The target was a DUF3630 domain-containing protein.

Target sequence: MEIQISETSDWQLFAAIAETLEHGLNGEWAVKADGLDQRYWDLLVEGQTLTLHLEHYLGISLLMPGQGESLEGLSDLGLRAYRLVVPFVR

Starting binder sequence: MTARELIEIYEEAVREIFSDEKIAEYYLRALEHPVRKWREKARENPEKWIRKFSEGERKFADMLAAGINPDLSYLALLRLLIGKAIAQEIKREQ

Computed backbone of the complex, before any changes:
């Protein structure tokens, strides 16, 4: 499952979203894979993983494992994460 | 080169650059989402995306030649070459 948050690859916006998710979900960052053109950060929450992804040409997305295709398939965790990032959506 | 051949080169480069398999795996996974989205974007406007990837290719090729973060510059260059190949292949199919 993927939620497009911004089409702009704004590194400060990414940091704000990351902080909001970490604190709002009481999560811990398991992995931060950084490149010159991307950030790929895995947040561990309640035994599940959410991925916050910044890519130079695509912007910022929230990726949720196991759901794949639509908002209708979101778990409780996925819905909580969605509600936290909605204020940033452009 | 085809997008598939470039992806194979990228995967080999990631494994060579990152000896920690857990870290390498994240760099491999990080390519999956962009590839899917790049195909979607290129279907709408392949010429626009060929230009965008060519600009990025030039930027990271210059960084690599200057020795600026050479491993990460090389991986970024490979990702942009993949995106360019995807867009070129889609243009040919239209």

Every structure and outcome here reflects a computer model's reading of the interface, and none was measured in a lab.

The first candidate made the edit p.Leu72Ile in helix 4 of the starting binder, where leucine rested against the target's loop residue Leu36. Predicted affinity decreased, so the starting design remained the template, the best design so far. Isoleucine met target Gly35 instead, and although binder Met63 picked up Leu36, binder Asn69 let go of it. Branching close to the backbone may have made isoleucine a poorer fit for this loop.

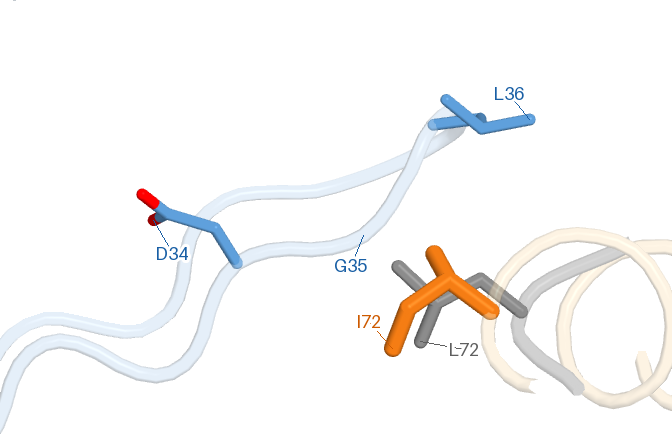
The p.Leu72Ile edit, with the old side chain in gray, the new one in orange and target Asp34, Gly35 and Leu36 in blue. Each close-up shows one of several predicted models, with close polar atoms joined by dashes; some don't hold up in repeat predictions, and the text doesn't count them.

Also in helix 4, p.Leu80Ala shortened a leucine that lay against Tyr57, in another target loop. This candidate scored far above the template and replaced it. Alanine hardly reached Tyr57, but the surroundings rearranged: binder Trp38, Trp49 and Phe60 gained contacts with target Tyr57, Leu58 and His56, respectively, while the backbone at binder Lys52 and Gly56 lost its hydrogen bonds to Tyr57. Removing bulk probably let the loop settle among the binder's aromatic rings.

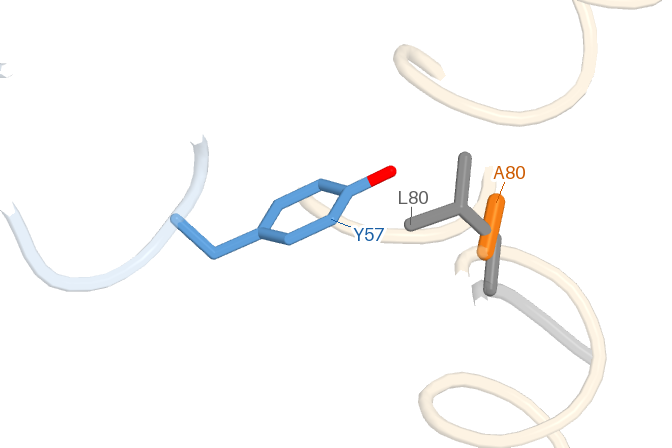
The p.Leu80Ala edit beside target Tyr57.

In helix 2, p.Tyr26Ala removed a ring that leaned on Val31 in a target strand. Predicted affinity was essentially unchanged, and the template kept its tyrosine. Alanine only grazed target Val31, Ala33 and Tyr40, while binder Lys22 came into contact with Val31, perhaps making up for the missing ring.

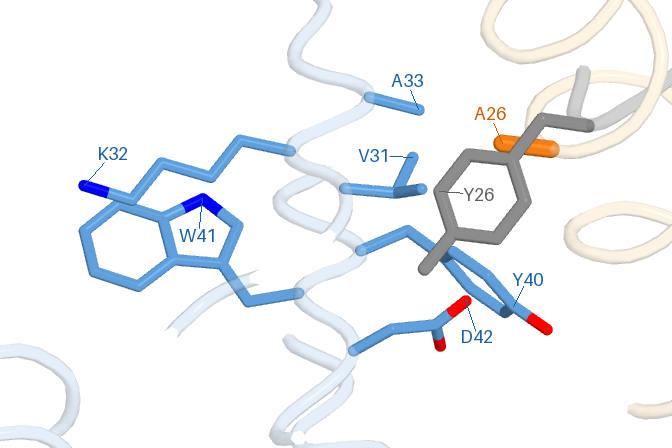
The p.Tyr26Ala site, with target residues including Val31, Ala33 and Tyr40.

The edit p.Arg36Met replaced a helix 2 arginine that, in this template, only brushed target Glu2. The candidate scored about level with the template and was set aside. Methionine found no lasting partner on the target, and the lost positive charge had apparently contributed little.

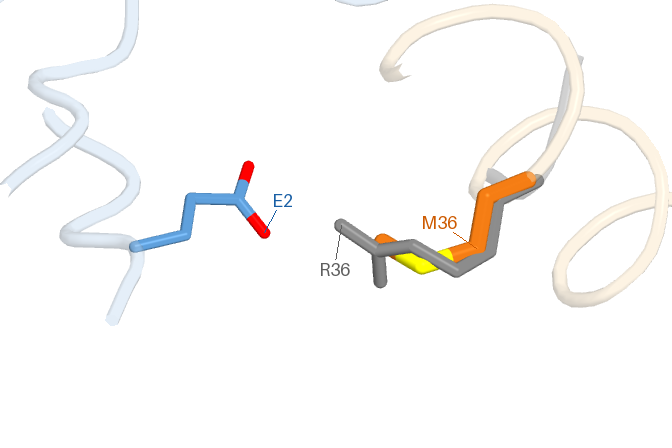
A close view of p.Arg36Met and target Glu2.

With p.Phe53Tyr, a hydroxyl was added to a helix 3 ring that sat against target Tyr57. Predicted affinity was lower, so phenylalanine stayed. The new tyrosine still touched Tyr57, and binder Arg79 gained a contact with target Gln38, so the contacts did not explain the decrease. One possibility is the cost of partly burying a polar group.

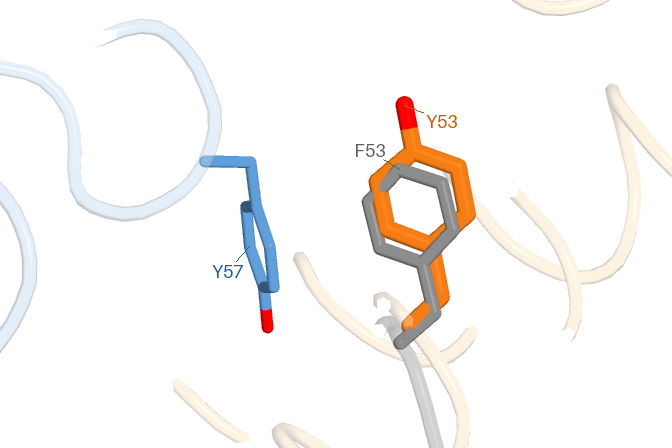
Target Tyr57 alongside the p.Phe53Tyr edit.

A turn along helix 3, p.Gly56Asp put an acidic side chain where glycine had made only glancing contact with target Tyr57. Predicted affinity decreased sharply, and the edit was dropped. Aspartate pressed against Tyr57 and hydrogen-bonded to both it and target His56, and binder Arg79 gained polar contacts. However, binder Trp49, Phe60 and Ala76 lost their hold on target Leu58, His56 and Asp37. The loop probably needed the room glycine left, and new hydrogen bonds could not pay for crowding it with a charge.

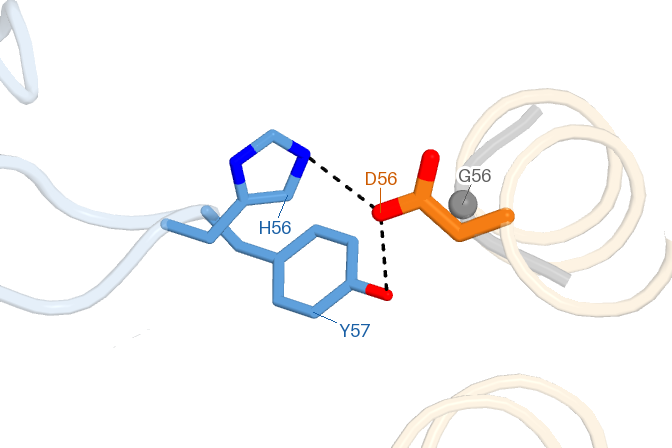
The p.Gly56Asp edit with target His56 and Tyr57.

Binder Lys52, also in helix 3, lay alongside target Tyr57, and p.Lys52Phe exchanged it for an aromatic ring. There was no clear change in predicted affinity, and the template stood. Phenylalanine kept the Tyr57 contact, with binder Arg79 also touching target Gln38. The ring seemingly offered little beyond what lysine's hydrocarbon stem already supplied.

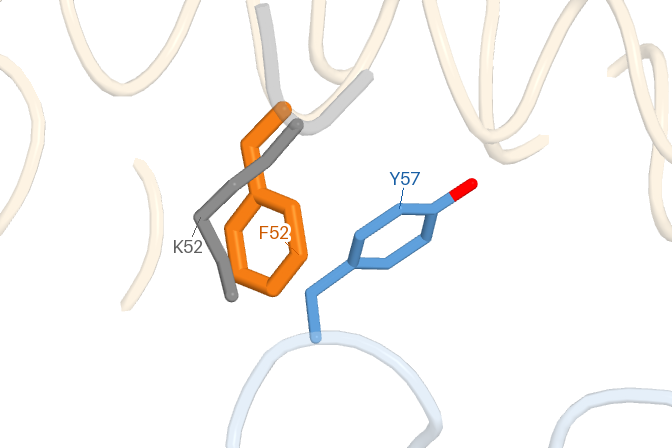
The p.Lys52Phe edit next to target Tyr57.

The edit p.Tyr26Gly removed the whole helix 2 side chain that rested on target Val31. This candidate scored about the same as the template and was not carried forward. Like alanine, glycine only skimmed target Val31, Ala33 and Tyr40, again suggesting that the ring gave this template little net benefit.

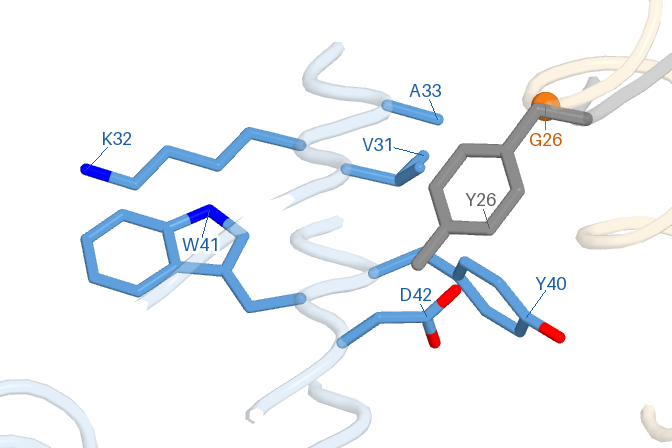
The p.Tyr26Gly site, with target residues including Val31, Ala33 and Tyr40.

Back in helix 3, p.Lys52Met swapped the lysine flanking target Tyr57 for an uncharged chain of similar reach. Predicted affinity held steady, and lysine was retained. Methionine touched Tyr57 just as lysine and phenylalanine had, so neither charge nor aromatic character appeared to matter much here.

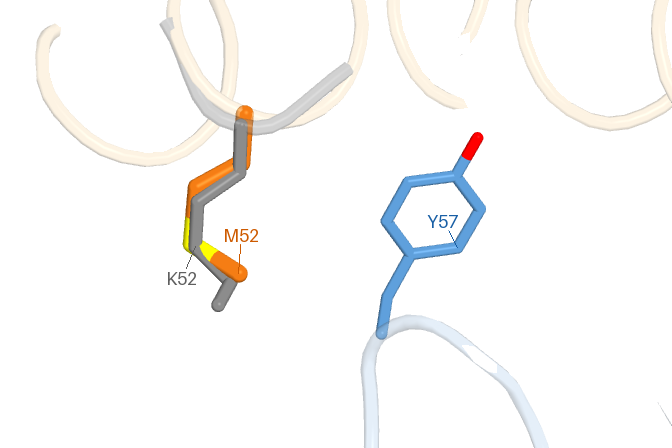
A close view of p.Lys52Met and target Tyr57.

The next candidate carried p.His33Lys in helix 2, where histidine hydrogen-bonded to target Glu2 and nestled against it and Leu63. It scored on a par with the template, which stayed in place. Lysine formed a salt bridge with Glu2 and hydrogen bonds to target His53 and Ser61, while binder Lys37 lost its packing against Glu2. That loss, together with the cost of ordering a flexible chain, may have offset the new bonds.

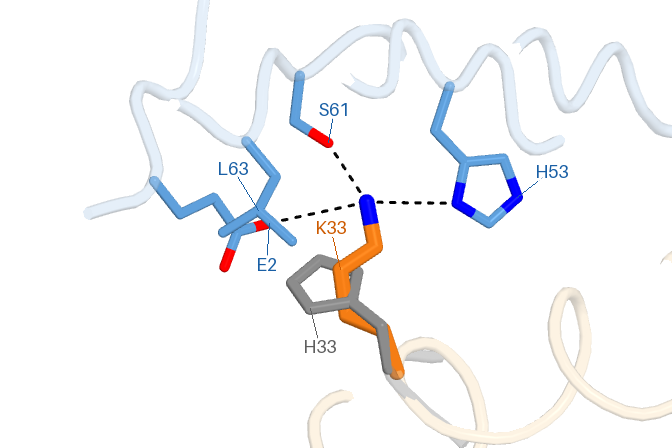
The p.His33Lys edit among target Glu2, His53, Ser61 and Leu63.

In p.Tyr27Trp, a larger ring replaced a helix 2 tyrosine that covered target Ala33 and Asp34 and hydrogen-bonded to the Asp34 backbone. Predicted affinity was neither clearly higher nor lower, so tyrosine remained. Tryptophan gave up the hydrogen bond but extended its reach to target Gly35, plausibly an even trade.

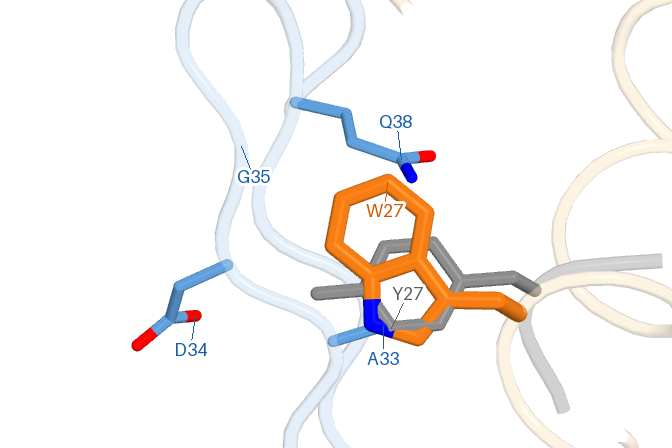
The p.Tyr27Trp edit with target Ala33, Asp34, Gly35 and Gln38.

The helix 4 leucine touching target Leu36 was changed again in p.Leu72Met. The result was a near tie in predicted affinity, leaving the template as it was. Methionine preserved the Leu36 contact that isoleucine had lost, consistent with a preference for a hydrophobic side chain that does not branch near the backbone.

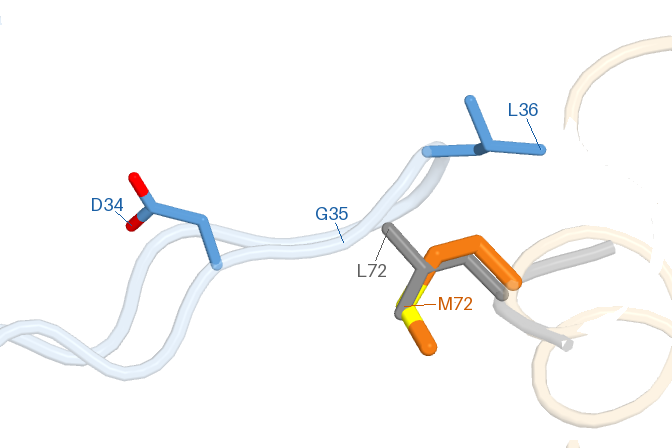
Target Asp34, Gly35 and Leu36 near the p.Leu72Met edit.

With p.His33Arg, arginine took the place of the helix 2 histidine that contacted target Glu2 and Leu63. Predicted affinity stayed about the same, and the edit was not kept. Arginine touched both residues, made a salt bridge with Glu2 and hydrogen-bonded to target Ser61, but binder Lys37 again lost its packing on Glu2. A positive charge here may simply have competed with its neighbor for the same acid.

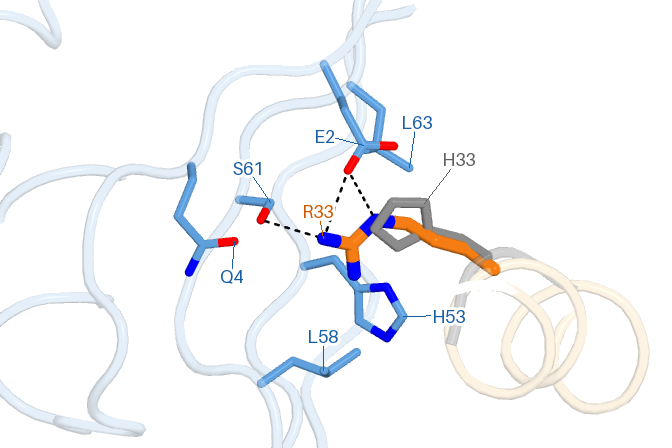
The p.His33Arg site, with target residues including Glu2, Ser61 and Leu63.

Next door in helix 2, p.Pro34Ser replaced a proline that sat on the target's strand residues His53 and Glu55. Predicted affinity increased, and this candidate became the template. Serine itself made only faint contact with that pair. Nearby, binder His33 gained packing and a hydrogen bond with target Tyr40, and binder Lys37 traded its packing on target Glu2 for a hydrogen bond to Ser61. Removing proline's rigid ring probably let the helix adjust against the strands.

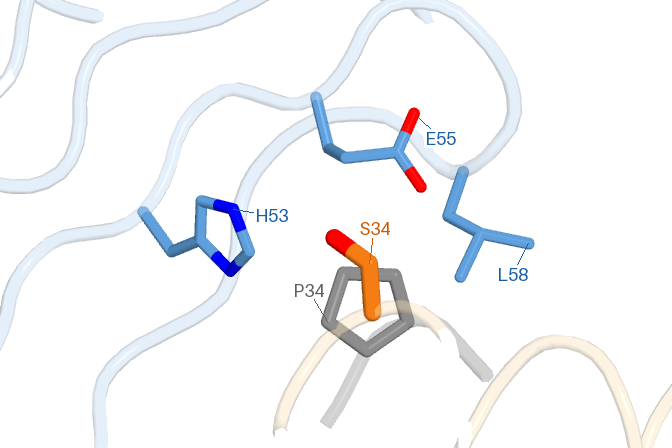
The p.Pro34Ser edit with target His53, Glu55 and Leu58.

The edit p.Ala30Leu enlarged a helix 2 alanine that faced the ring of target Tyr40. The candidate scored far below the new template and was discarded. Leucine still touched Tyr40, but binder Tyr26 lost its contact with target Lys32 and its hydrogen bond to the Asp42 backbone, and binder Tyr27 no longer rested on target Asp34. The extra bulk likely wedged this stretch of helix away from the strands.

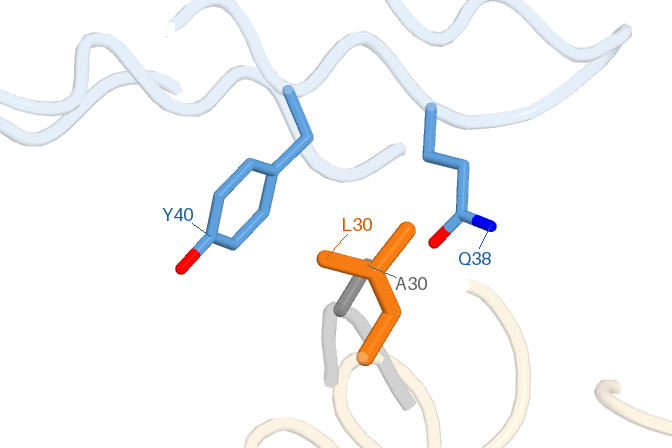
The p.Ala30Leu edit beside target Gln38 and Tyr40.

At the same site, p.Ala30Ile exchanged the methyl group on target Tyr40 for a differently branched chain. Predicted affinity was lower than the template's, and alanine stayed. Isoleucine kept the Tyr40 contact, but binder Tyr26 and Tyr27 suffered the same losses as with leucine. The penalty was smaller, yet both results pointed to a gap suited to a small residue.

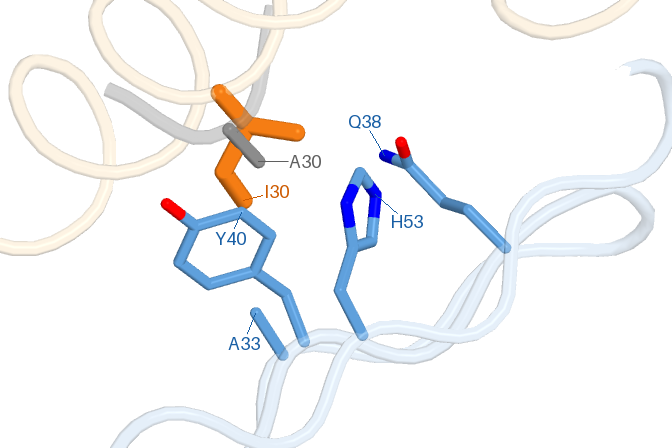
The p.Ala30Ile edit among target Ala33, Gln38, Tyr40 and His53.

The edit p.Tyr26Gly was then made on the template carrying Ser34, in which the binder's tyrosine touched target Val31, Lys32, Ala33 and Tyr40 and hydrogen-bonded to Asp42. Predicted affinity was higher, and glycine was carried into the template. It scarcely met the target, but binder Ser34 gained a hydrogen bond to target Glu55, and binder His33 switched from target Tyr40 to His53, while binder Lys37 lost its bond to target Ser61. Since the same edit had been neutral earlier, removing the ring may have helped only once the helix, free of proline, could reposition.

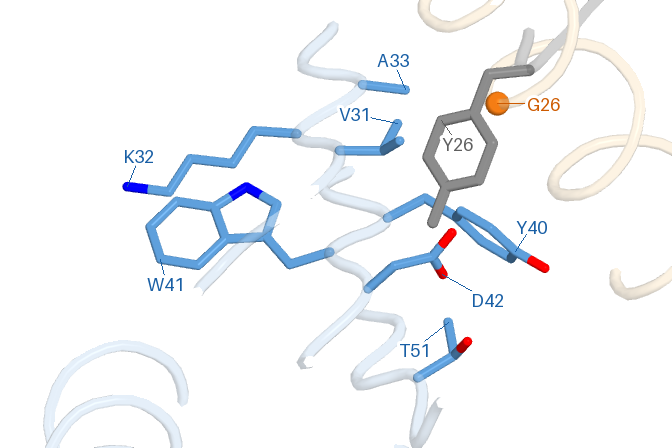
The p.Tyr26Gly site, with target residues including Val31, Lys32, Ala33, Tyr40 and Asp42.

Further along helix 2, p.Trp38His shrank a tryptophan that spanned target Glu55, Tyr57 and Leu58 and hydrogen-bonded to Glu55. This candidate scored below the template, which kept tryptophan. Histidine retained the hydrogen bond and the Leu58 contact but no longer reached Tyr57. Binder Trp49 also lost target Leu58, and binder Phe60 lost target Leu36 and His56, suggesting that the large ring helped organize the wider aromatic cluster.

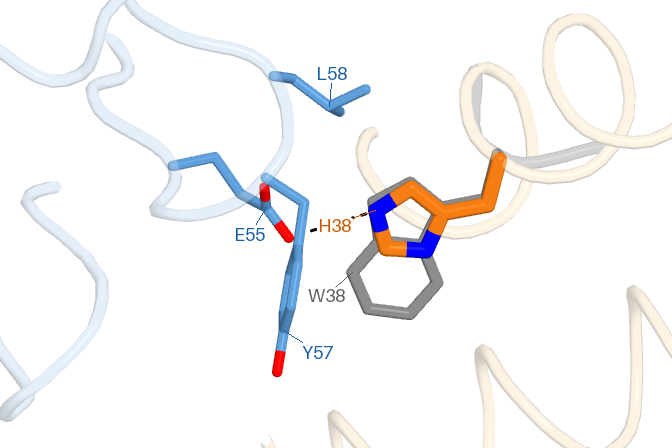
The p.Trp38His edit with target Glu55, Tyr57 and Leu58.

With p.Arg36Phe, a hydrophobic ring replaced the helix 2 arginine, which in this template formed a salt bridge with target Glu2. Predicted affinity was about unchanged, and arginine stayed. Like methionine before it, phenylalanine made no consistent contact with the target. The salt bridge seemed dispensable, perhaps because binder His33 and Lys37 also engaged Glu2.

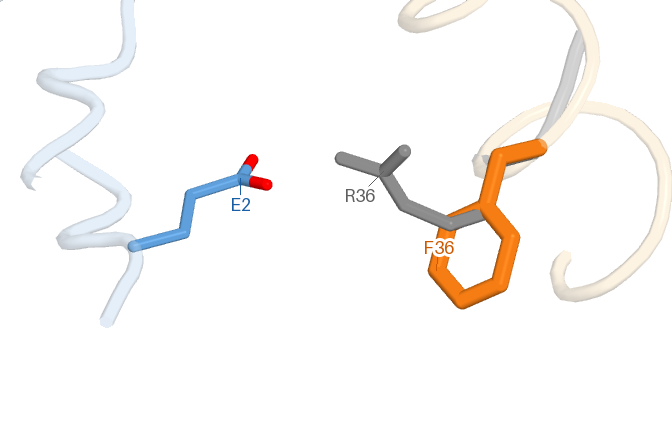
A close view of p.Arg36Phe and target Glu2.

The best design overall carried p.Tyr26Gly/p.Pro34Ser/p.Leu80Ala. Its predicted affinity was far higher than the starting binder's, and its interface was modelled with confidence.

Final binder sequence: MTARELIEIYEEAVREIFSDEKIAEGYLRALEHSVRKWREKARENPEKWIRKFSEGERKFADMLAAGINPDLSYLALLRALIGKAIAQEIKREQ

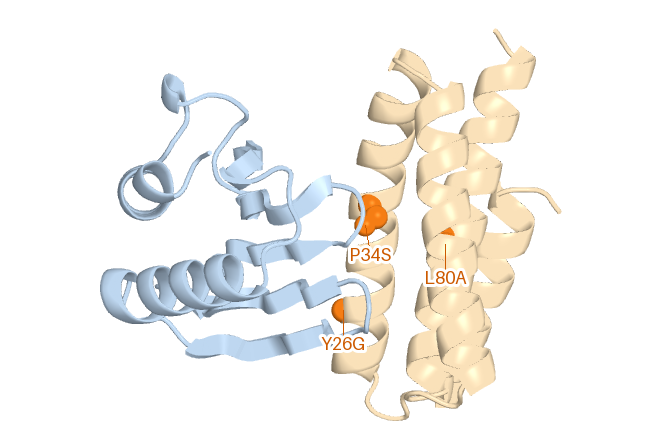
The whole final complex, with the target in pale blue, the binder in pale orange and the side chains changed by p.Tyr26Gly/p.Pro34Ser/p.Leu80Ala as orange spheres.

Around the target's His56, Tyr57 and Leu58, the predictions favored a roomy aromatic cradle, built here from binder Trp38, Trp49, Phe53 and Phe60. Tryptophan was preferred to histidine at binder position 38, and phenylalanine to tyrosine at 53. Small residues at 56 and 80 appeared to leave space for the loop, whereas 52 accepted varied side chains. At the target's other loop, leucine or methionine at binder position 72 suited Leu36, and binder Arg79, which was never varied, paired with target Asp37 and Glu55.

Along the target's strands, the predictions favored small residues on helix 2: alanine at binder position 30 against target Tyr40, serine over proline at 34 and, with that serine present, glycine at 26. Either tyrosine or tryptophan served at 27, and histidine, lysine or arginine at 33, while 36 did not need its charge. The changes to avoid, by these predictions, were bulk at binder positions 30 and 80, aspartate at 56, isoleucine at 72, and a smaller or more polar ring at 38 or 53. Throughout, leaving the target room to fit seemed to count for more than adding a hydrogen bond or salt bridge.